# A nanobody against RecR

The binder covers a patch of RecR, a DNA recombination and repair protein from Pseudomonadota. The patch consists of a helix near the C-terminus, mixing greasy and polar side chains, and several neighboring loops rich in charged residues.

Target sequence: MKNNIPAELTKSINALAKLPGVGRVSAKRAVLHMLQDKSLIANLVENLTALEQNITTCQVCGNIATSEICDICQDEQRDSKLLCVVEGVSQLWAMESAESFGGKYFVLNGLLNALEGKGPDEIGITKLINLVQQNKVEEVILAISASVDGQTTTHVIAESLQTCDNVQVTSLAKGIPVGAGLDYMDSGTLFLALKNRNSL

Starting nanobody: QVQLQESGGGLVQPGGSLRLSCAASGSTFSRIYFGWYRQDPGKGRELVALILSNGSTKYAGSVKGRFTISRDNAKNTVYLEMSSLKPEDTAVYYCNAWDGFRFRPEGDFWGQGTQVTVSS

Modelled complex:
């Protein structure tokens, strides 16, 4: 027997189900809930439209910005010689919410992955190397996950930075959950991970 | 440069209390993060308690519920209130300060230490 679900419902459910952490069951519940209160739909559309129009990517570091350069990159009180490399913006937010770090960031566009076509240029390694050279960065802290892709990415970045003069490469202390795990770390634990970071 | 002076150590009976103080001088624009560490002979320094500039605290499991770290920013002083002291708490206690915006070795400051001895 054929399913008679309207196409508009199916398309909306499928669009939401593409989001990380949202399965098809959850997407269906969300869409059906929004139909019970259509002002919720209107508000969501308005806010998502504003997000698309007003939020951009920082041209220097890849953070979220409302202009061409983000607030962190513009902050003259921060140590421009100390650069923390993170896998994504949510890790940057975790570091910032902990108030434990006074340097600047570089946000990768994910990790190296040959099967997904994510090579060095695609995730921003070339841009990172140029930034390190241009700003005469003295230390690069790698806050990258210990997965196979993360270890590969870490090694490629460390090797690439060998062409830069007077650059020390470090990583967060062993046993600390980096990458996505940073989102769940308390401020004191994150501070100690930074303080006790290891040379590579 | 930050200079740290600990005080308040001494001899106390088990179950007793002490208050350690650490006065910081030579402060800068940068945020200062404070910690108390302790050291037994022949071992490395062990974190006892940590307080960040936003007031967040962290304690070693062995002292949680018995020790309290606090800071008085007007006096540039950090405190460690120690209660229910045990012989195992006997150690030299060091105040540590970290310049939060200069995440480098030159931003890591240590006091000379104060002896705490818990014995009957």

Numbering runs sequentially along each chain, not by an antibody scheme. Every structure and binding effect here is a computational prediction, with no experimental measurement behind it. Each step is compared with the baseline, the best design up to that point. The starting nanobody has no reliably modeled position on RecR.

## CDR1 and CDR3

Step 1. With R31A in CDR1 and N96S in CDR3, predicted binding suffers. The changes remove a positive charge and shorten a polar side chain, but neither version settles into a trustworthy pose, so contacts cannot explain the loss. Both are dropped.

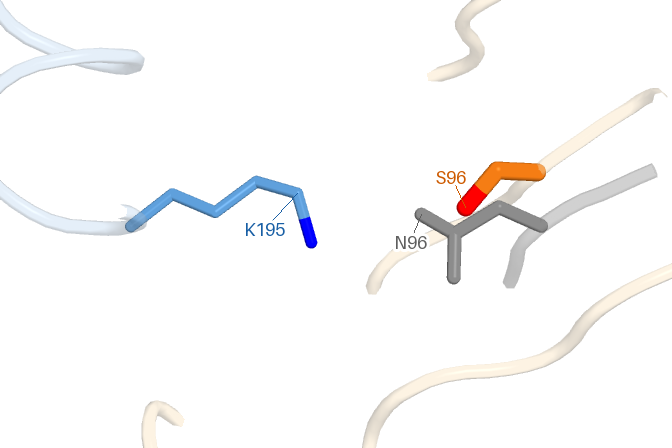
N96S near target K195, with the old side chain gray, the new one orange and target residues blue. Only one of the repeated predictions is pictured each time, with dashes for its possible hydrogen bonds; the text follows the consensus of the predictions, so the two can differ.

Step 2. For G100S in CDR3, the model expects binding to hold. Serine adds a small polar group to the loop, but the placement on RecR remains uncertain, and we keep the glycine.

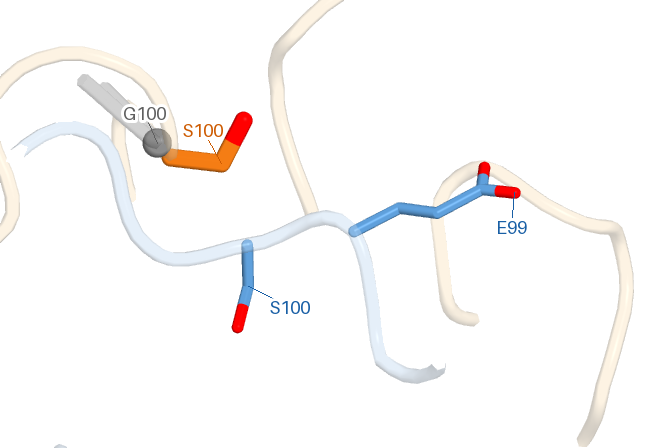
G100S with target E99 and S100.

Step 3. The predicted effect of F101Y and D108E, both in CDR3, is stronger binding. A credible pose now emerges: the binder's Y101 lies against target Q77 and R78, and its E108 forms a salt bridge with K195 on the target helix. Tyrosine's hydroxyl may suit that polar loop, and glutamate reaches farther than aspartate, but we cannot divide the credit. The pair enters the baseline.

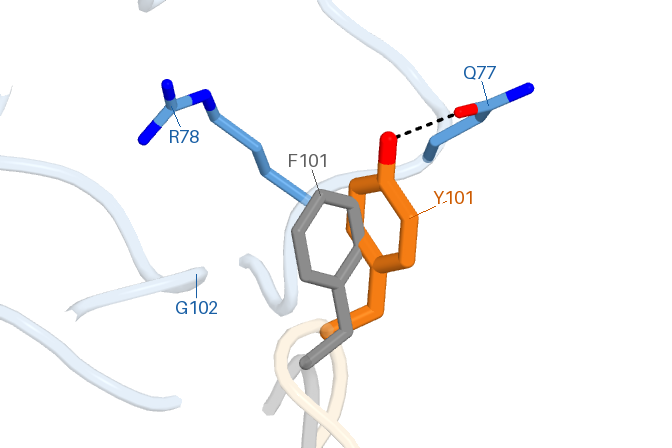
F101Y with target Q77, R78 and G102.

## Around the target's E99 loop and helix

Step 4. Modeling suggests that with S53Y and N54R in CDR2, the binder keeps about the same affinity. Position 53 only grazes target E99, as serine or tyrosine. N54 already rests against E99, and arginine adds a salt bridge and a hydrogen bond from its own backbone. These bring no net gain, perhaps because water competes well for such charges, and the pair is set aside.

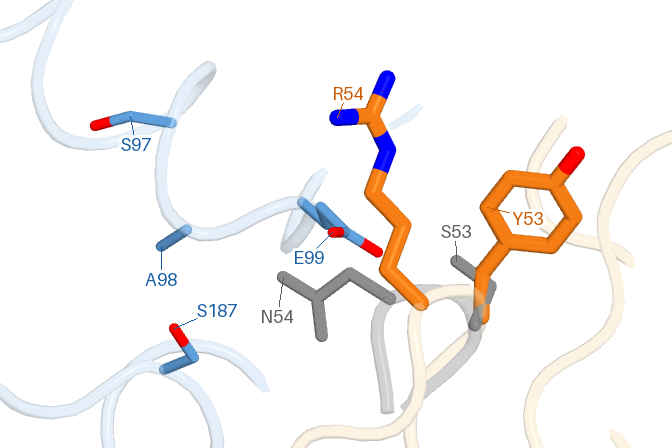
S53Y and N54R with target S97, A98, E99 and S187.

Step 5. Carrying G100P, the binder is predicted to be severely impaired. Its G100 makes a backbone-to-backbone hydrogen bond with target G102, whereas the proline variant has no dependable pose at all. The ring probably denies CDR3 a conformation it needs. Glycine stays.

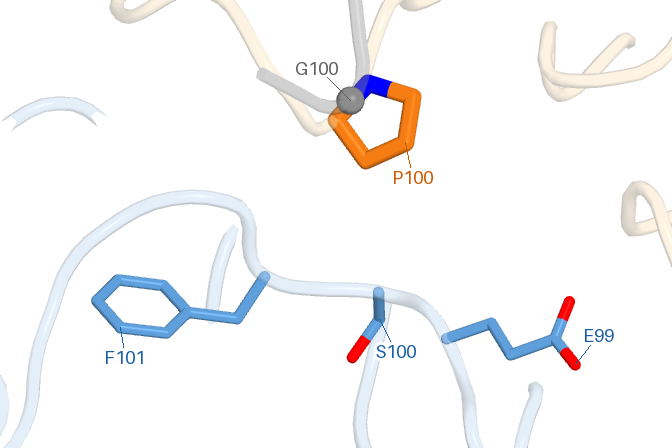
G100P with target E99, S100 and F101.

Step 6. As for L50V in CDR2 together with G100Q, computed binding is essentially unaffected. The binder's L50 touches both F191 and L192 on the target helix, while the shorter valine reaches only F191. Glutamine preserves the backbone bond to target G102, so that bond does not require glycine. The two changes could offset one another, and neither is kept.

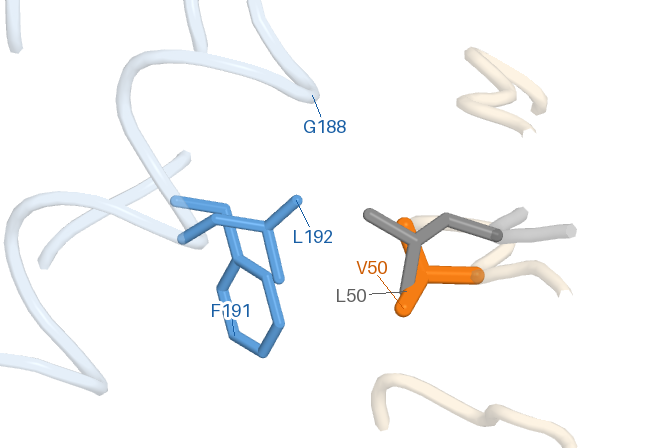
L50V with target G188, F191 and L192.

## The target's Q77 and E99 loops

Step 7. For S53R and Y101R, the model expects binding to fall. The binder's position 53 still only brushes target E99. At 101, arginine trades the ring's packing against target Q77 and R78 for hydrogen bonds to Q77, including its backbone. Lost packing and a positive charge near R78 are plausible costs, though S53R may contribute. The baseline stands.

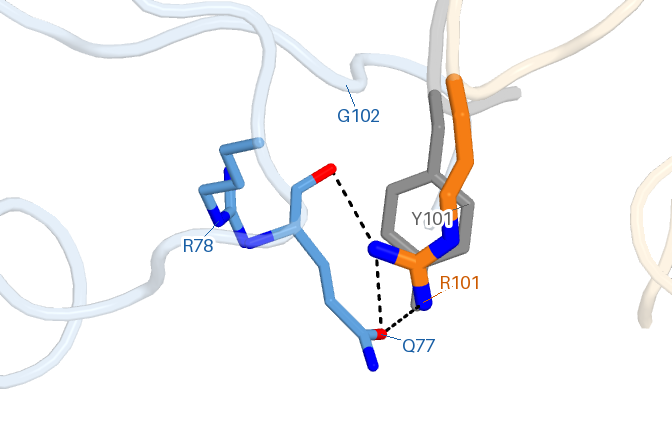
Y101R with target Q77, R78 and G102.

Step 8. N54I is expected to make binding neither stronger nor weaker. Isoleucine leans on target E99 just as asparagine does. With polar, charged and greasy residues all accommodated, this CDR2 position looks undemanding, and asparagine remains.

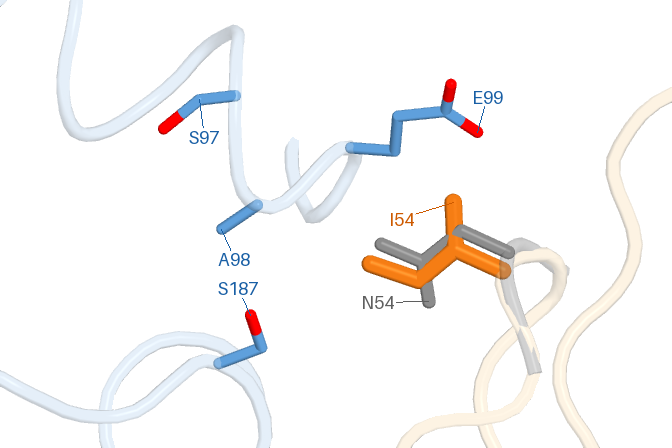
N54I with target S97, A98, E99 and S187.

## Between the target's F101 and its helix

Step 9. Modeling suggests that with G100K and F103M, the binder gains affinity. Its K100 keeps the backbone bond to target G102 and adds packing against target F101. At binder position 103, methionine retains the contacts with target F191 and L194 and the hydrogen bond from its own backbone to R197, giving up K195 but also reaching target F101. Two flexible chains may fit around that ring better than glycine and a rigid phenylalanine do. Neither is tested alone, and both join the baseline.

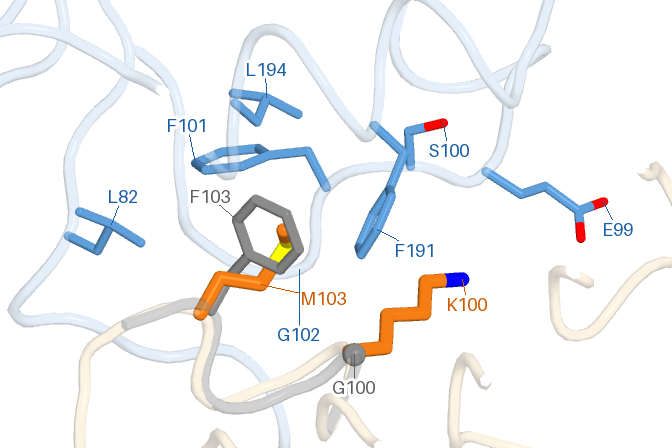
G100K and F103M with target residues including F101, G102, F191 and L194.

Step 10. Carrying W98Y in CDR3, the binder is essentially unchanged in predicted binding. Either aromatic side chain sits against target F191 and K195, so the larger indole seems to offer nothing special. Tryptophan stays in the baseline.

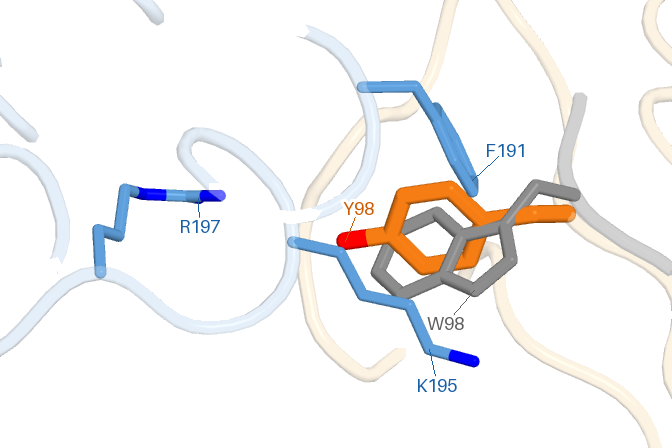
W98Y with target F191, K195 and R197.

## CDR1 and the helix face

Step 11. With T28I in CDR1, modeled binding is about the same. Neither residue makes a lasting contact with RecR. Elsewhere, the binder's K58 stops packing against target T189, at no evident cost. The change is not kept.

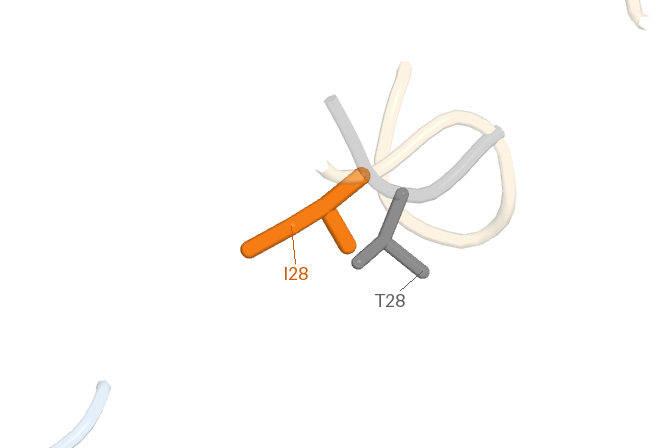
T28I, with no target residue close enough to be drawn.

Step 12. For W98V, the model expects binding to rise. Valine touches the same target residues as tryptophan, F191 and K195, so the contacts alone do not explain the gain. A compact, branched side chain may cover the phenyl ring and the lysine's hydrocarbon stem with less crowding than either aromatic residue. V98 is carried forward.

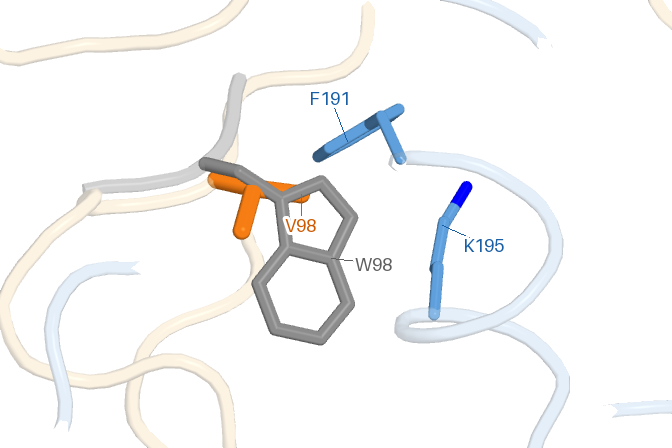
W98V with target F191 and K195.

## The acidic site at D79 and E138

Step 13. The predicted effect of R104K in CDR3 is much weaker binding. The binder's R104 forms salt bridges with target D79 and E138 while packing against L82. Lysine keeps both bridges but loses L82. Charge alone is evidently insufficient: arginine's flat guanidinium probably fills the site better and offers more hydrogen bonds to the two acids. We keep R104.

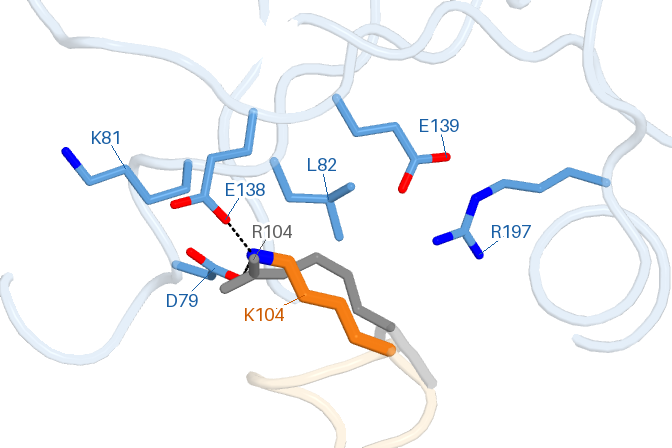
R104K with target residues including D79, L82 and E138.

Step 14. Modeling suggests that with Y33M in CDR1 and R104W, the binder loses a great deal of affinity. Methionine still packs against target S100 and F191 but lacks tyrosine's hydrogen bond to the E99 backbone. Tryptophan holds no stable contact, forfeiting both salt bridges and L82.

Nearby, the binder's S53 gains a hydrogen bond to the target E99 backbone, and its K100 shifts packing from target G102 to E99. Given step 13, losing arginine is probably a major cost, but the share due to Y33M is unknown. Both changes are dropped.

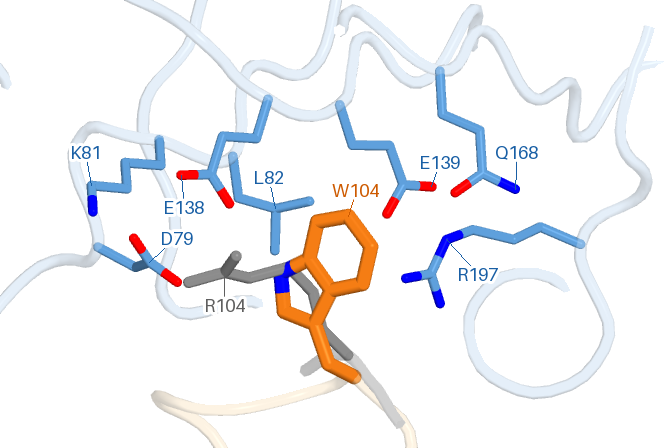
R104W with target residues including D79, L82 and E138.

## CDR3 along the helix and loops

Step 15. Carrying V98N, the binder is predicted to bind less well. Asparagine still meets target F191 but not K195, and the binder's K100 no longer packs against target G102. Since the amide is close to valine in size, this argues that the site favors nonpolar character as well as compactness. Valine remains.

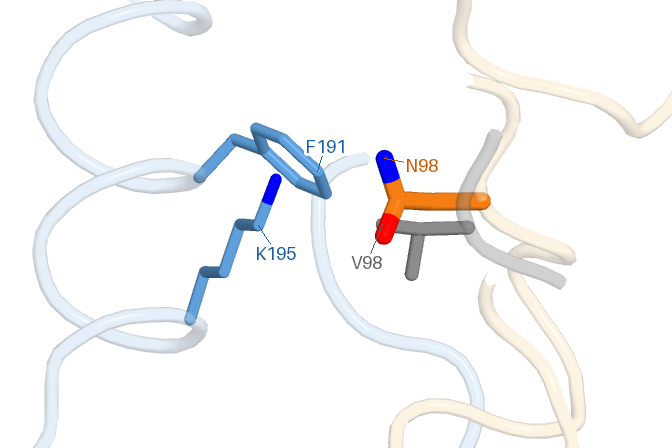
V98N with target F191 and K195.

Step 16. With Y101P, computed binding suffers badly. In this baseline the tyrosine lies against target Q77, R78 and G102, whereas proline merely skims L82. The damage spreads: binder K100 loses its backbone bond and packing with target G102, and M103 loses target F101. Proline seems both to remove a broad contact and to distort the loop, so tyrosine stays.

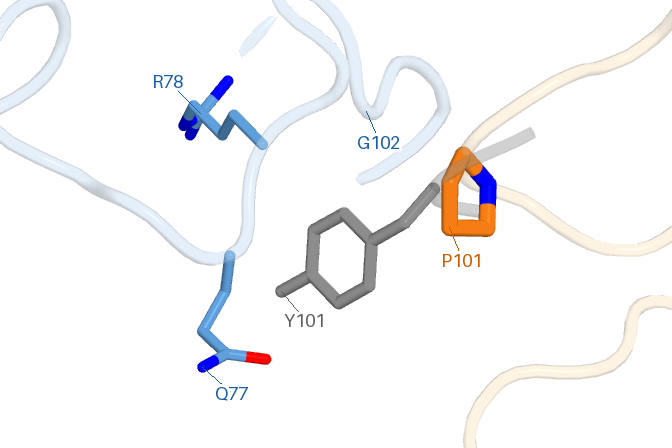
Y101P with target Q77, R78 and G102.

Step 17. For S56D in CDR2 and K100P, the model expects binding to fall sharply. Binder position 56 hardly meets target S187 either way. Proline keeps the backbone bond to target G102 but loses lysine's packing against F101 and G102. Binder M103 picks up target K195, while L52 loses F191 and N96 loses its hydrogen bond to K195.

The surviving backbone bond suggests that proline's problem, here and in step 5, lies in loop shape, although S56D may add to the loss. Neither change is kept.

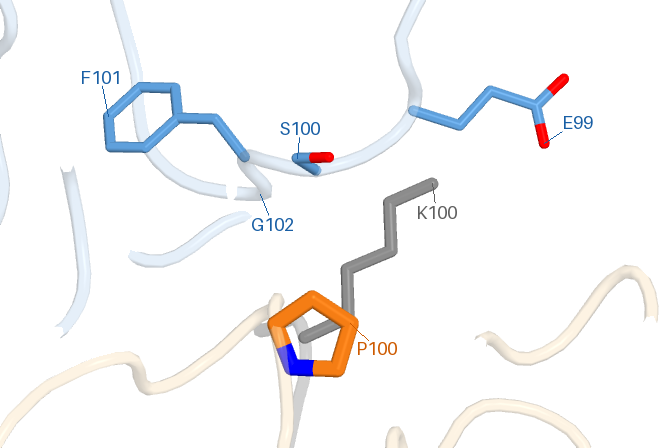
K100P with target E99, S100, F101 and G102.

## What RecR asks of a binder

The best design is the one from step 12, carrying W98V, G100K, F101Y, F103M and D108E. It has a confidently modeled interface and is predicted to bind far better than the start.

Final nanobody: QVQLQESGGGLVQPGGSLRLSCAASGSTFSRIYFGWYRQDPGKGRELVALILSNGSTKYAGSVKGRFTISRDNAKNTVYLEMSSLKPEDTAVYYCNAVDKYRMRPEGEFWGQGTQVTVSS

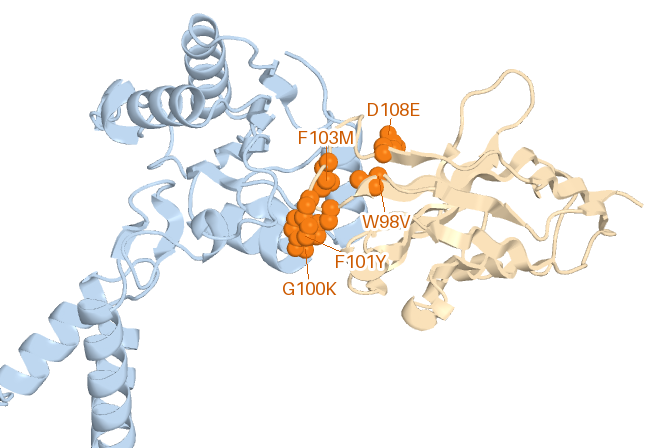
The final complex, with RecR pale blue, the binder pale orange and side chains that differ from the start as orange spheres.

The predictions favor nonpolar cover for the target helix. Binder Y33, L50, L52, V98 and M103 surround target F191, while L47, L50 and K58 lie against L192. At 98, compact valine is preferred to an aromatic ring or a polar amide. Target K195 takes polar partners: hydrogen bonds from binder Y37 and N96, and a salt bridge from E108.

Across the target's loops, the models favor arginine at binder position 104 to span D79, E138 and L82, and tyrosine at 101 to lie against Q77 and R78. Binder K100 and M103, favored as a pair, pack against target F101, with K100 also bonding to the G102 backbone. Binder positions 28 and 54 appear permissive, and extra polar bonds to target E99 bring no evident reward.

The predictions argue most strongly against proline at binder positions 100 or 101, and against replacing R104, even with lysine.